Student: The target is a DUF4166 domain-containing protein from Methylomicrobium: MQWVLGAEWEALPLAIRSHYAISDPEESTLVTGSMIIDYPDWLRPALKLLRLGKALVDLKGGPMTVEVKKWRGEDSSVLCWHRHVQADDGRRCVFPSRMVSRRAHELVEYVGMGFGIRLRVHVEEGRLVYRSNGHLLKLGAVTLPIPDSLLLGRAVISEEALSDDSFLLRFEIVHPLWGRTYSYGGVFKITR

The starting design is a nanobody: QVQLQESGGGLVQPGGSLRLSCAASGRISSINIMSWFRQAPGKEREFVATAFSSGDRTFYADSVQGRFTVSRDNAKNTVYLQMNSLKPEDTAVYYCAILGLDRGGEFTPYWGQGTQVTVSS

The predicted pose of the binder on its target:
């Protein structure tokens, strides 16, 4: 994350910078918290299909208990994510992904079933902000670019410090025709 | 718009107890997260505790684990912080915050004005 953000890295509040500062392959960070997930009920079948590929969490409502583990992948350009989401009724979802640095301010987050999300990342008013810039689908040796509007829409993800050891996470996907197709928000605490 | 009002602060001796309350009013999502934070003089704000709207899941900062208990009354949209075995280092302004889904579908935190807790002999 640091080389992708360049000079903007120094503008990150402690709560945000601390859980992204992973330099050693043996190191990991853990944040824990609570979140609320919302999406239109008519999209539930599509989200359940995406859940089969472990793409998105298809739980709805909340509050939910969430654990997010991150560690360095095979080199410094790869950040591995593992998200555990548990609802009050005991239902659980796991959302693993790999975030690969491409160039300054550009990442790709790879999820299940060959899907990837191209992301631009900046620090804006002390917030870490990701914005989607198209999707990818791998079909064997072929990689197909997919506009966001052919799927759920454009994603925006932000992290905003609430204290030295906690932050607010917001995530939403907005489609130009269907409006908001997926969102979550929550409060997270640095555990490690 | 949401408004939060903290109450129950005051002066107490070390080892004593206080119970803080935070009542939320206005347009409040039924699914929400209520949290306590504190800020001591000359220090940065720190997390204290969180109660979910379901009421049965709580999280605590390590510094208060076992001494503080958070609970809530969803009918009144009120969160409580029971503070036992108080120490001088617990002296701070205690703030309540609520996070919920607003009408536009965004998560917006709202903050109270704070209530002073002073632990001294």
């Amino acid at each position: 994350m640091q080389w992708v953000l360049g000079a903007e890295w120094e503008a990150l509040p402690l709560a945000i910078r601390s859980h992204y500062a992973i330099s050693d392959p043996e190191e990991s960070t853990l944040v824990t918290g609570s979140m609320i997930i919302d999406y239109p009920d008519w999209l539930r079948p599509a989200l359940k299909l995406l859940r089969l590929g472990k793409a998105l969490v298809d739980l709805k409502g909340g509050p939910m208990t969430v654990e997010v583990k991150k560690w360095r992948g095979e080199d410094s350009s790869v950040l591995c994510w593992h998200r555990h989401v548990q609802a009050d009724d005991g239902r659980r979802c796991v959302f693993p992904s790999r975030m690969v640095s491409r160039r300054a301010h550009e990442l790709v987050e790879y999820v299940g079933m060959g899907f990837g999300i191209r992301l631009r990342v900046h620090v804006e008013e002390g917030r870490l902000v990701y914005r989607s810039n198209g999707h990818l689908l791998k079909l064997g040796a072929v990689t197909l670019p997919i506009p966001d509007s052919l799927l759920l829409g454009r994603a925006v993800i932000s992290e905003e410090a609430l204290s030295d050891d906690s932050f607010l996470l917001r995530f939403e996907i907005v489609h130009p025709l269907w409006g908001r197709t997926y969102s979550y928000g929550g409060v997270f605490k640095i555990t490690r | 718009q949401v408004q939060l009002q903290e109450s129950g602060g005051g002066l107490v001796q070390p080892g004593g107890s206080l119970r803080l309350s935070c009542a939320a009013s206005g347009r409040i999502s039924s699914i929400n997260i209520m949290s306590w934070f504190r800020q001591a003089p000359g220090k940065e704000r720190e997390f204290v505790a969180t109660a979910f709207s379901s009421g049965d899941r709580t999280f605590y900062a390590d510094s208060v684990q076992g001494r503080f208990t958070v609970s809530r009354d969803n009918a009144k949209n009120t969160v409580y912080l029971q503070m036992n075995s108080l120490k001088p280092e617990d002296t701070a302004v205690y703030y309540c915050a609520i996070l919920g889904l607003d009408r536009g579908g965004e998560f917006t935190p709202y903050w109270g004005q704070g209530t002073q807790v002073t632990v001294s002999s």

Numbering each chain sequentially, how does the binder sit?

Tutor: It lies across the target's strands. Binder I31 and I33 in CDR1 meet target I36, while R57 in CDR2 forms a salt bridge with target D88. In CDR3, L99 and F107 cover target L168 and the Y184 to V187 stretch, and framework F37 and W111 reach target L162. All structures and binding effects here come from a prediction model, not laboratory tests.

Student: The first step is F52V, in CDR2, where the phenylalanine rests against target S34 and P63. What happens?

Tutor: The design is more likely to bind, by the model, and becomes the running best. Valine keeps P63, which binder I31 now also reaches. The ring may be too bulky here.

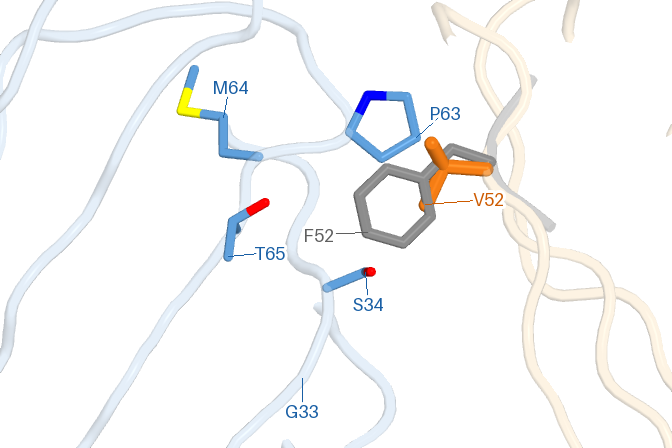
F52V near target S34 and P63, with the old side chain gray, the new one orange and target residues blue. Each close-up shows one of several predicted models, with close polar atoms joined by dashes; some don't hold up in repeat predictions, and the text doesn't count them.

Student: What about G100A, in CDR3? The glycine only grazes target I36.

Tutor: Predicted binding is about the same, so the edit is dropped. The added methyl finds no lasting partner.

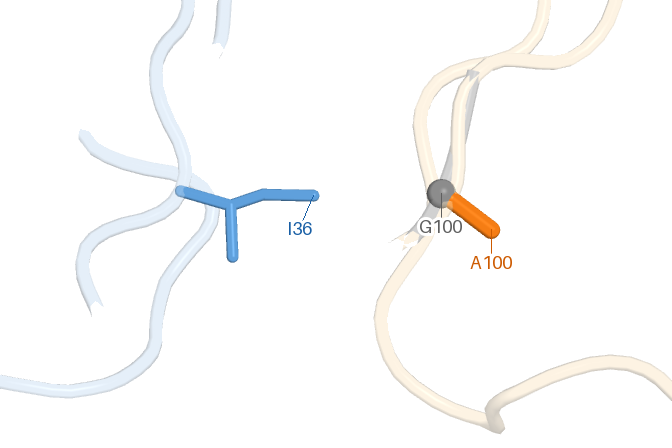
G100A beside target I36.

Student: And I33T with S54Q? Binder I33 contacts target S34, I36 and P63, and S54 hydrogen-bonds to target D88.

Tutor: The pair is predicted to destabilize the complex greatly and is discarded. The model cannot place the binder reliably, so new contacts are unknown. Losing either the hydrophobic contact or the hydrogen bond could be responsible.

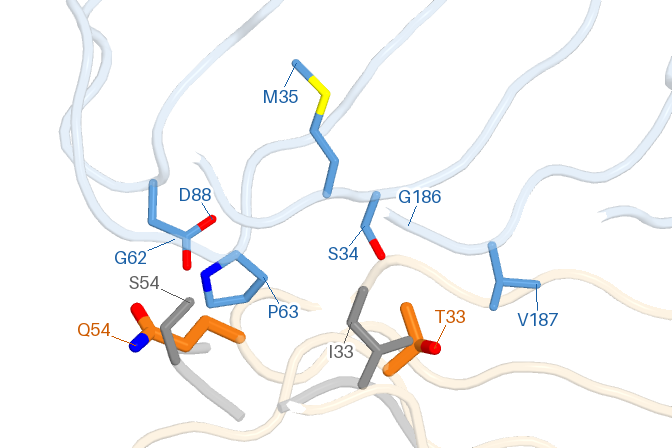
I33T and S54Q with target S34, P63 and D88.

Student: How does I31D fare? The isoleucine lies against target I36, G61, G62 and P63.

Tutor: The design is less likely to bind, by the model, so the running best stands. Aspartate keeps only I36, and a charged group probably covers this largely nonpolar patch less well.

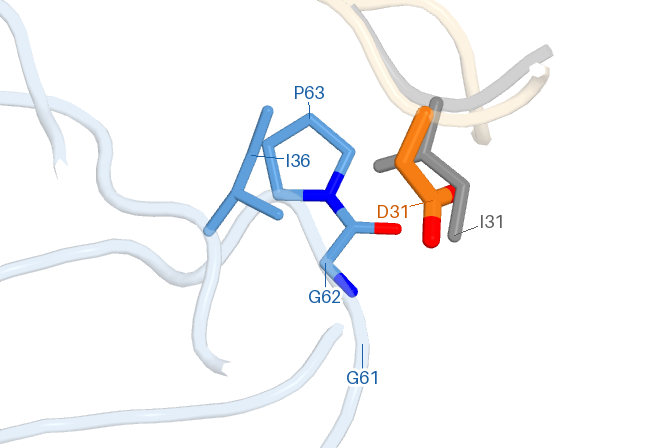
I31D with target I36 and G61 to P63.

Student: Binder R57 hydrogen-bonds to target T65 and pairs with D88. What does R57K do?

Tutor: It leaves predicted stability much as it is and is not kept. Lysine only brushes those residues, suggesting that the arginine's bonds are dispensable.

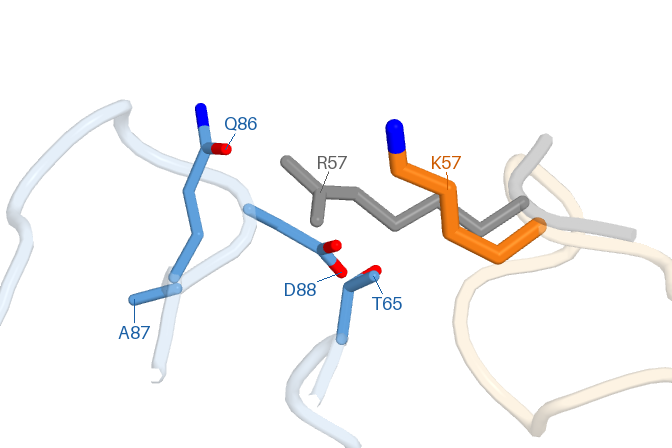
R57K with target T65 and D88.

Student: Take I31Q with L99W. Binder I31 covers that same patch, and L99 touches target L168, G186 and V187.

Tutor: Together they are predicted to destabilize the complex, and neither is kept. Glutamine holds only G61 and G62. Tryptophan reaches target L162, but binder P109 and W111 lose their contacts with L168 and L162. Crowding may contribute, as may the polar residue at 31.

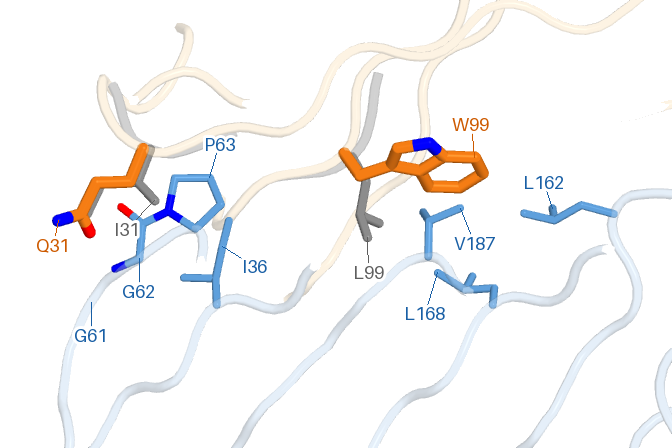
L99W and I31Q with target I36, G61, L162 and L168.

Student: Now I31D comes with E106R and P109L. Binder I31 sits as before, E106 has no stable partner, and P109 touches target L168.

Tutor: This combination is predicted to stabilize the complex, and all three edits enter the running best. R106 forms a salt bridge with target E172, L109 spans L162 and L168, and D31 keeps only I36. Since I31D alone is unfavorable, the complementary charge, the added hydrophobic contact or both probably outweigh it.

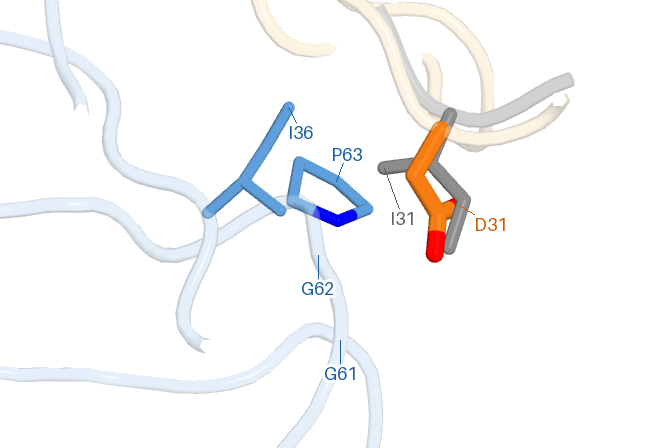
I31D with target I36 and G61 to P63.

Student: What of V52G with G100T? Binder V52 touches target P63, while G100 makes no consistent contact.

Tutor: By the model, this design is more likely to bind, and both edits carry forward. Neither new residue holds the target, but binder S53 gains a hydrogen bond to target D88, and the backbone of binder G105 gains one to S183. The loops may settle differently, though neither edit can be credited alone.

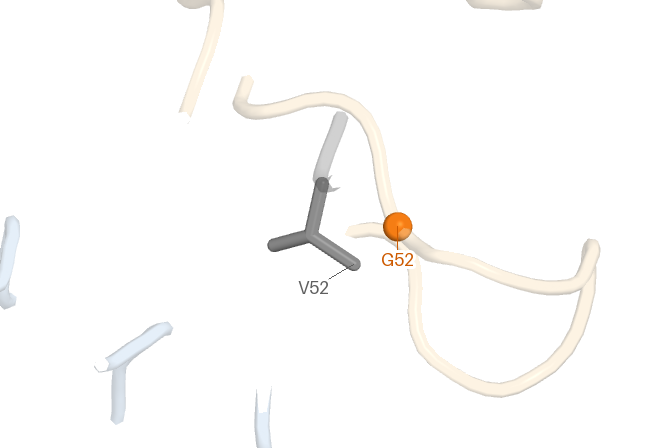
V52G, with the old binder laid onto the new pose and no target residue close enough to draw.

Student: Consider R103S, G104S and T108V in CDR3. R103 has no regular contact, the G104 backbone bonds to target R180, and T108 skims target R170.

Tutor: The likelihood of binding hardly moves, by the model, and the running best stays. S103 remains free, S104 only grazes R180, and V108 still skims R170. These positions appear tolerant.

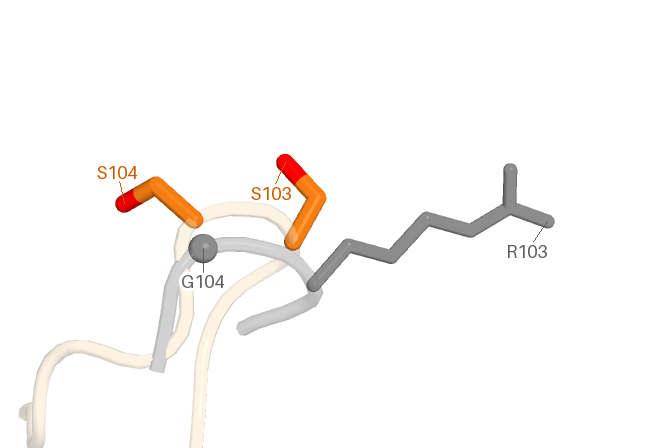
G104S and R103S, with no target residue close enough to draw.

Student: And F59M, F107I and T108I? Binder F59 lies along target T32 to S34. F107 contacts target I36, R170 and S183 to G185, with a backbone bond to R170, which T108 brushes.

Tutor: The predicted effect is neutral, so they are set aside. M59 loses S34, and I108 has no lasting contact. I107 keeps the ring's partners and adds a backbone bond to target E172, so an aliphatic side chain seems adequate there.

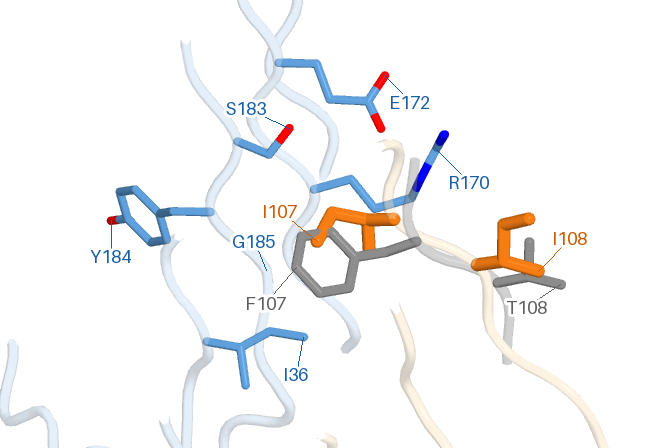
F107I and T108I with target I36, R170, E172 and Y184.

Student: What if F59R alone replaces the ring along target T32 to S34?

Tutor: The design is about as likely to bind, by the model, and F59 stays. Arginine keeps T32 and G33 and hydrogen-bonds to T32, perhaps offsetting the loss of S34.

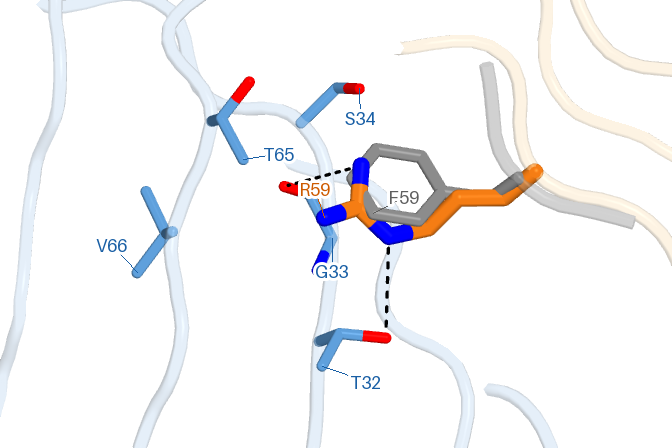
F59R with target T32, G33 and S34.

Student: How about I33Y with F59Y? Binder I33 nestles against target S34, M35, I36 and V187, and F59 sits as before.

Tutor: The design is far less likely to bind, by the model, and both edits are dropped. Y33 hydrogen-bonds to S34 and M35 but loses V187. Y59 leaves the target, and binder F47 and S53 lose contacts too. A ring at 33 may push the binder out of place, though F59Y could share the blame.

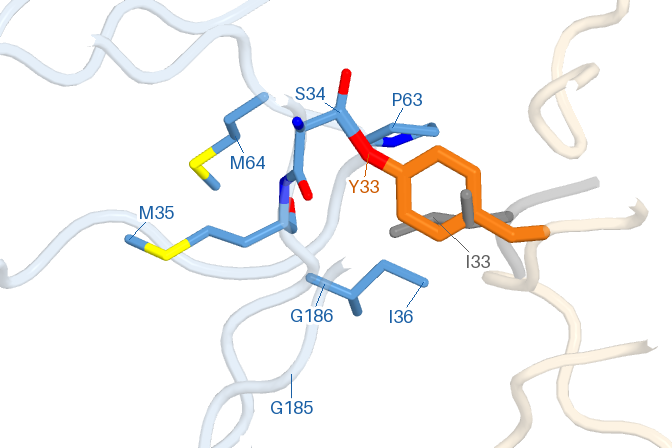
I33Y with target S34, M35, I36 and P63.

Student: What does R57P do? The arginine now bonds to the backbone of target A87 and pairs with D88.

Tutor: Predicted stability is essentially unchanged, and R57 stays. Proline instead rests against target S34 and P63 to T65, so nonpolar contact may substitute for the salt bridge.

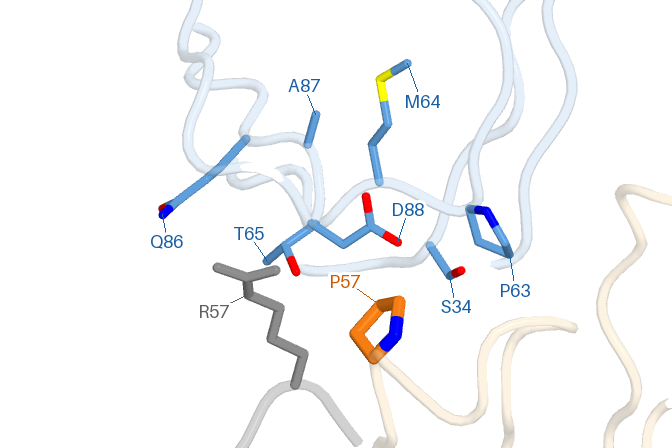
R57P with target S34, P63, T65 and D88.

Student: Then D31E, R57M and L101Q? Binder D31 touches target I36 and G61, R57 holds A87 and D88, and L101 meets target D38.

Tutor: The model finds binding about equally likely, so none is adopted. E31 lies against G61 and G62, M57 against T65, Q86 and D88, and Q101 hydrogen-bonds to D38. A positive charge at 57 again looks optional.

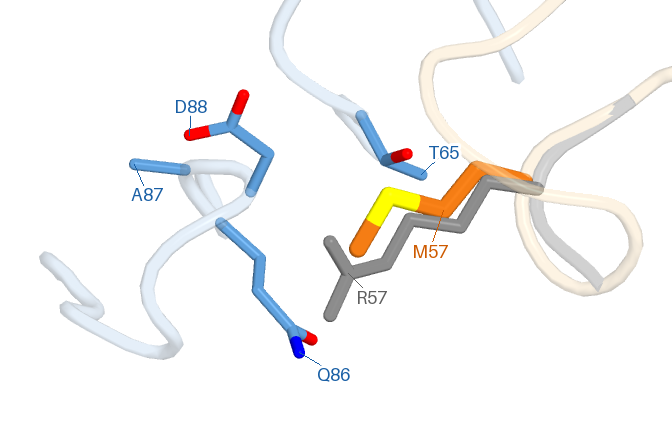
R57M with target T65, Q86, A87 and D88.

Student: And F107L, where the ring contacts target I36, R170 and S183 to G185?

Tutor: It is predicted neither to stabilize nor to destabilize the complex appreciably, and F107 stays. Leucine loses S183 and the backbone bond to R170 but keeps the other contacts. Hydrophobic filling seems to matter more than aromaticity.

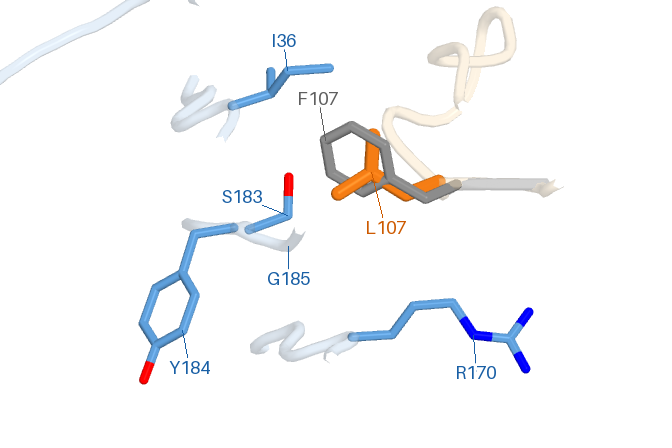
F107L with target I36, R170, Y184 and G185.

Student: What about I33F, S53A and F59L? Binder I33 meets target S34 to I36 and V187, S53 bonds to target D88, and F59 lines T32 to S34.

Tutor: They are predicted to destabilize the complex severely and are not kept. F33 trades V187 for P63 and G186, A53 loses the hydrogen bond, and L59 moves to target K189, which binder F47 loses. That suggests a shifted pose, possibly from bulk at 33, but the edits cannot be separated.

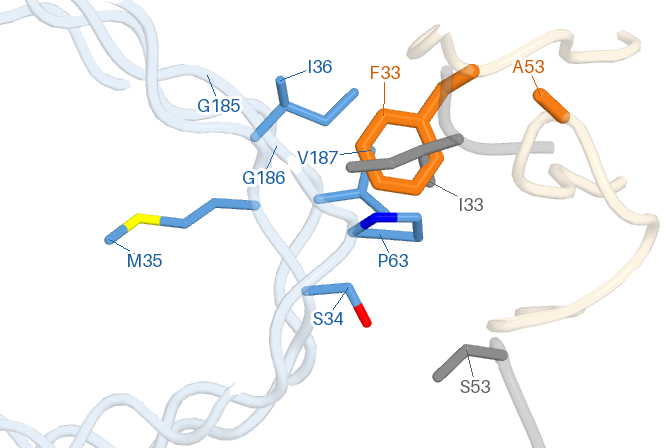
I33F and S53A with target S34, I36, P63 and V187.

Student: Which design is best overall?

Tutor: The one carrying I31D, F52G, G100T, E106R and P109L. By the model, it is far more likely to bind than the start, and its interface is confidently predicted. Its sequence is: QVQLQESGGGLVQPGGSLRLSCAASGRISSDNIMSWFRQAPGKEREFVATAGSSGDRTFYADSVQGRFTVSRDNAKNTVYLQMNSLKPEDTAVYYCAILTLDRGGRFTLYWGQGTQVTVSS

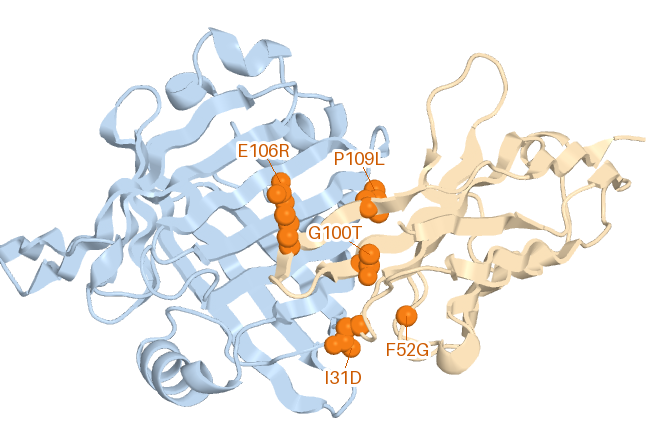
The whole final complex, with the target pale blue, the binder pale orange and side chains that differ from the start as orange spheres.

Student: So what does this target want from a binder?

Tutor: The predictions favor hydrophobic cover of its strands: isoleucine at binder 33 against target S34 to I36, phenylalanine or a branched aliphatic residue at 107 over I36 and Y184, and leucines at 99 and 109 around L168 and L162. They also favor a small residue at 52, with S53 bonding to target D88. Arginine at 106 plausibly suits target E172, although it arrives with other edits and its salt bridge is not a steady contact in the final design. Binder 57 accepts varied side chains, and 59 tolerates methionine or arginine.

They argue most strongly against changing I33, since every design that does so fares far worse, though always with other edits present. Tryptophan at 99 is also suspect, and aspartate at 31 is unfavorable on its own, despite being carried into the best design.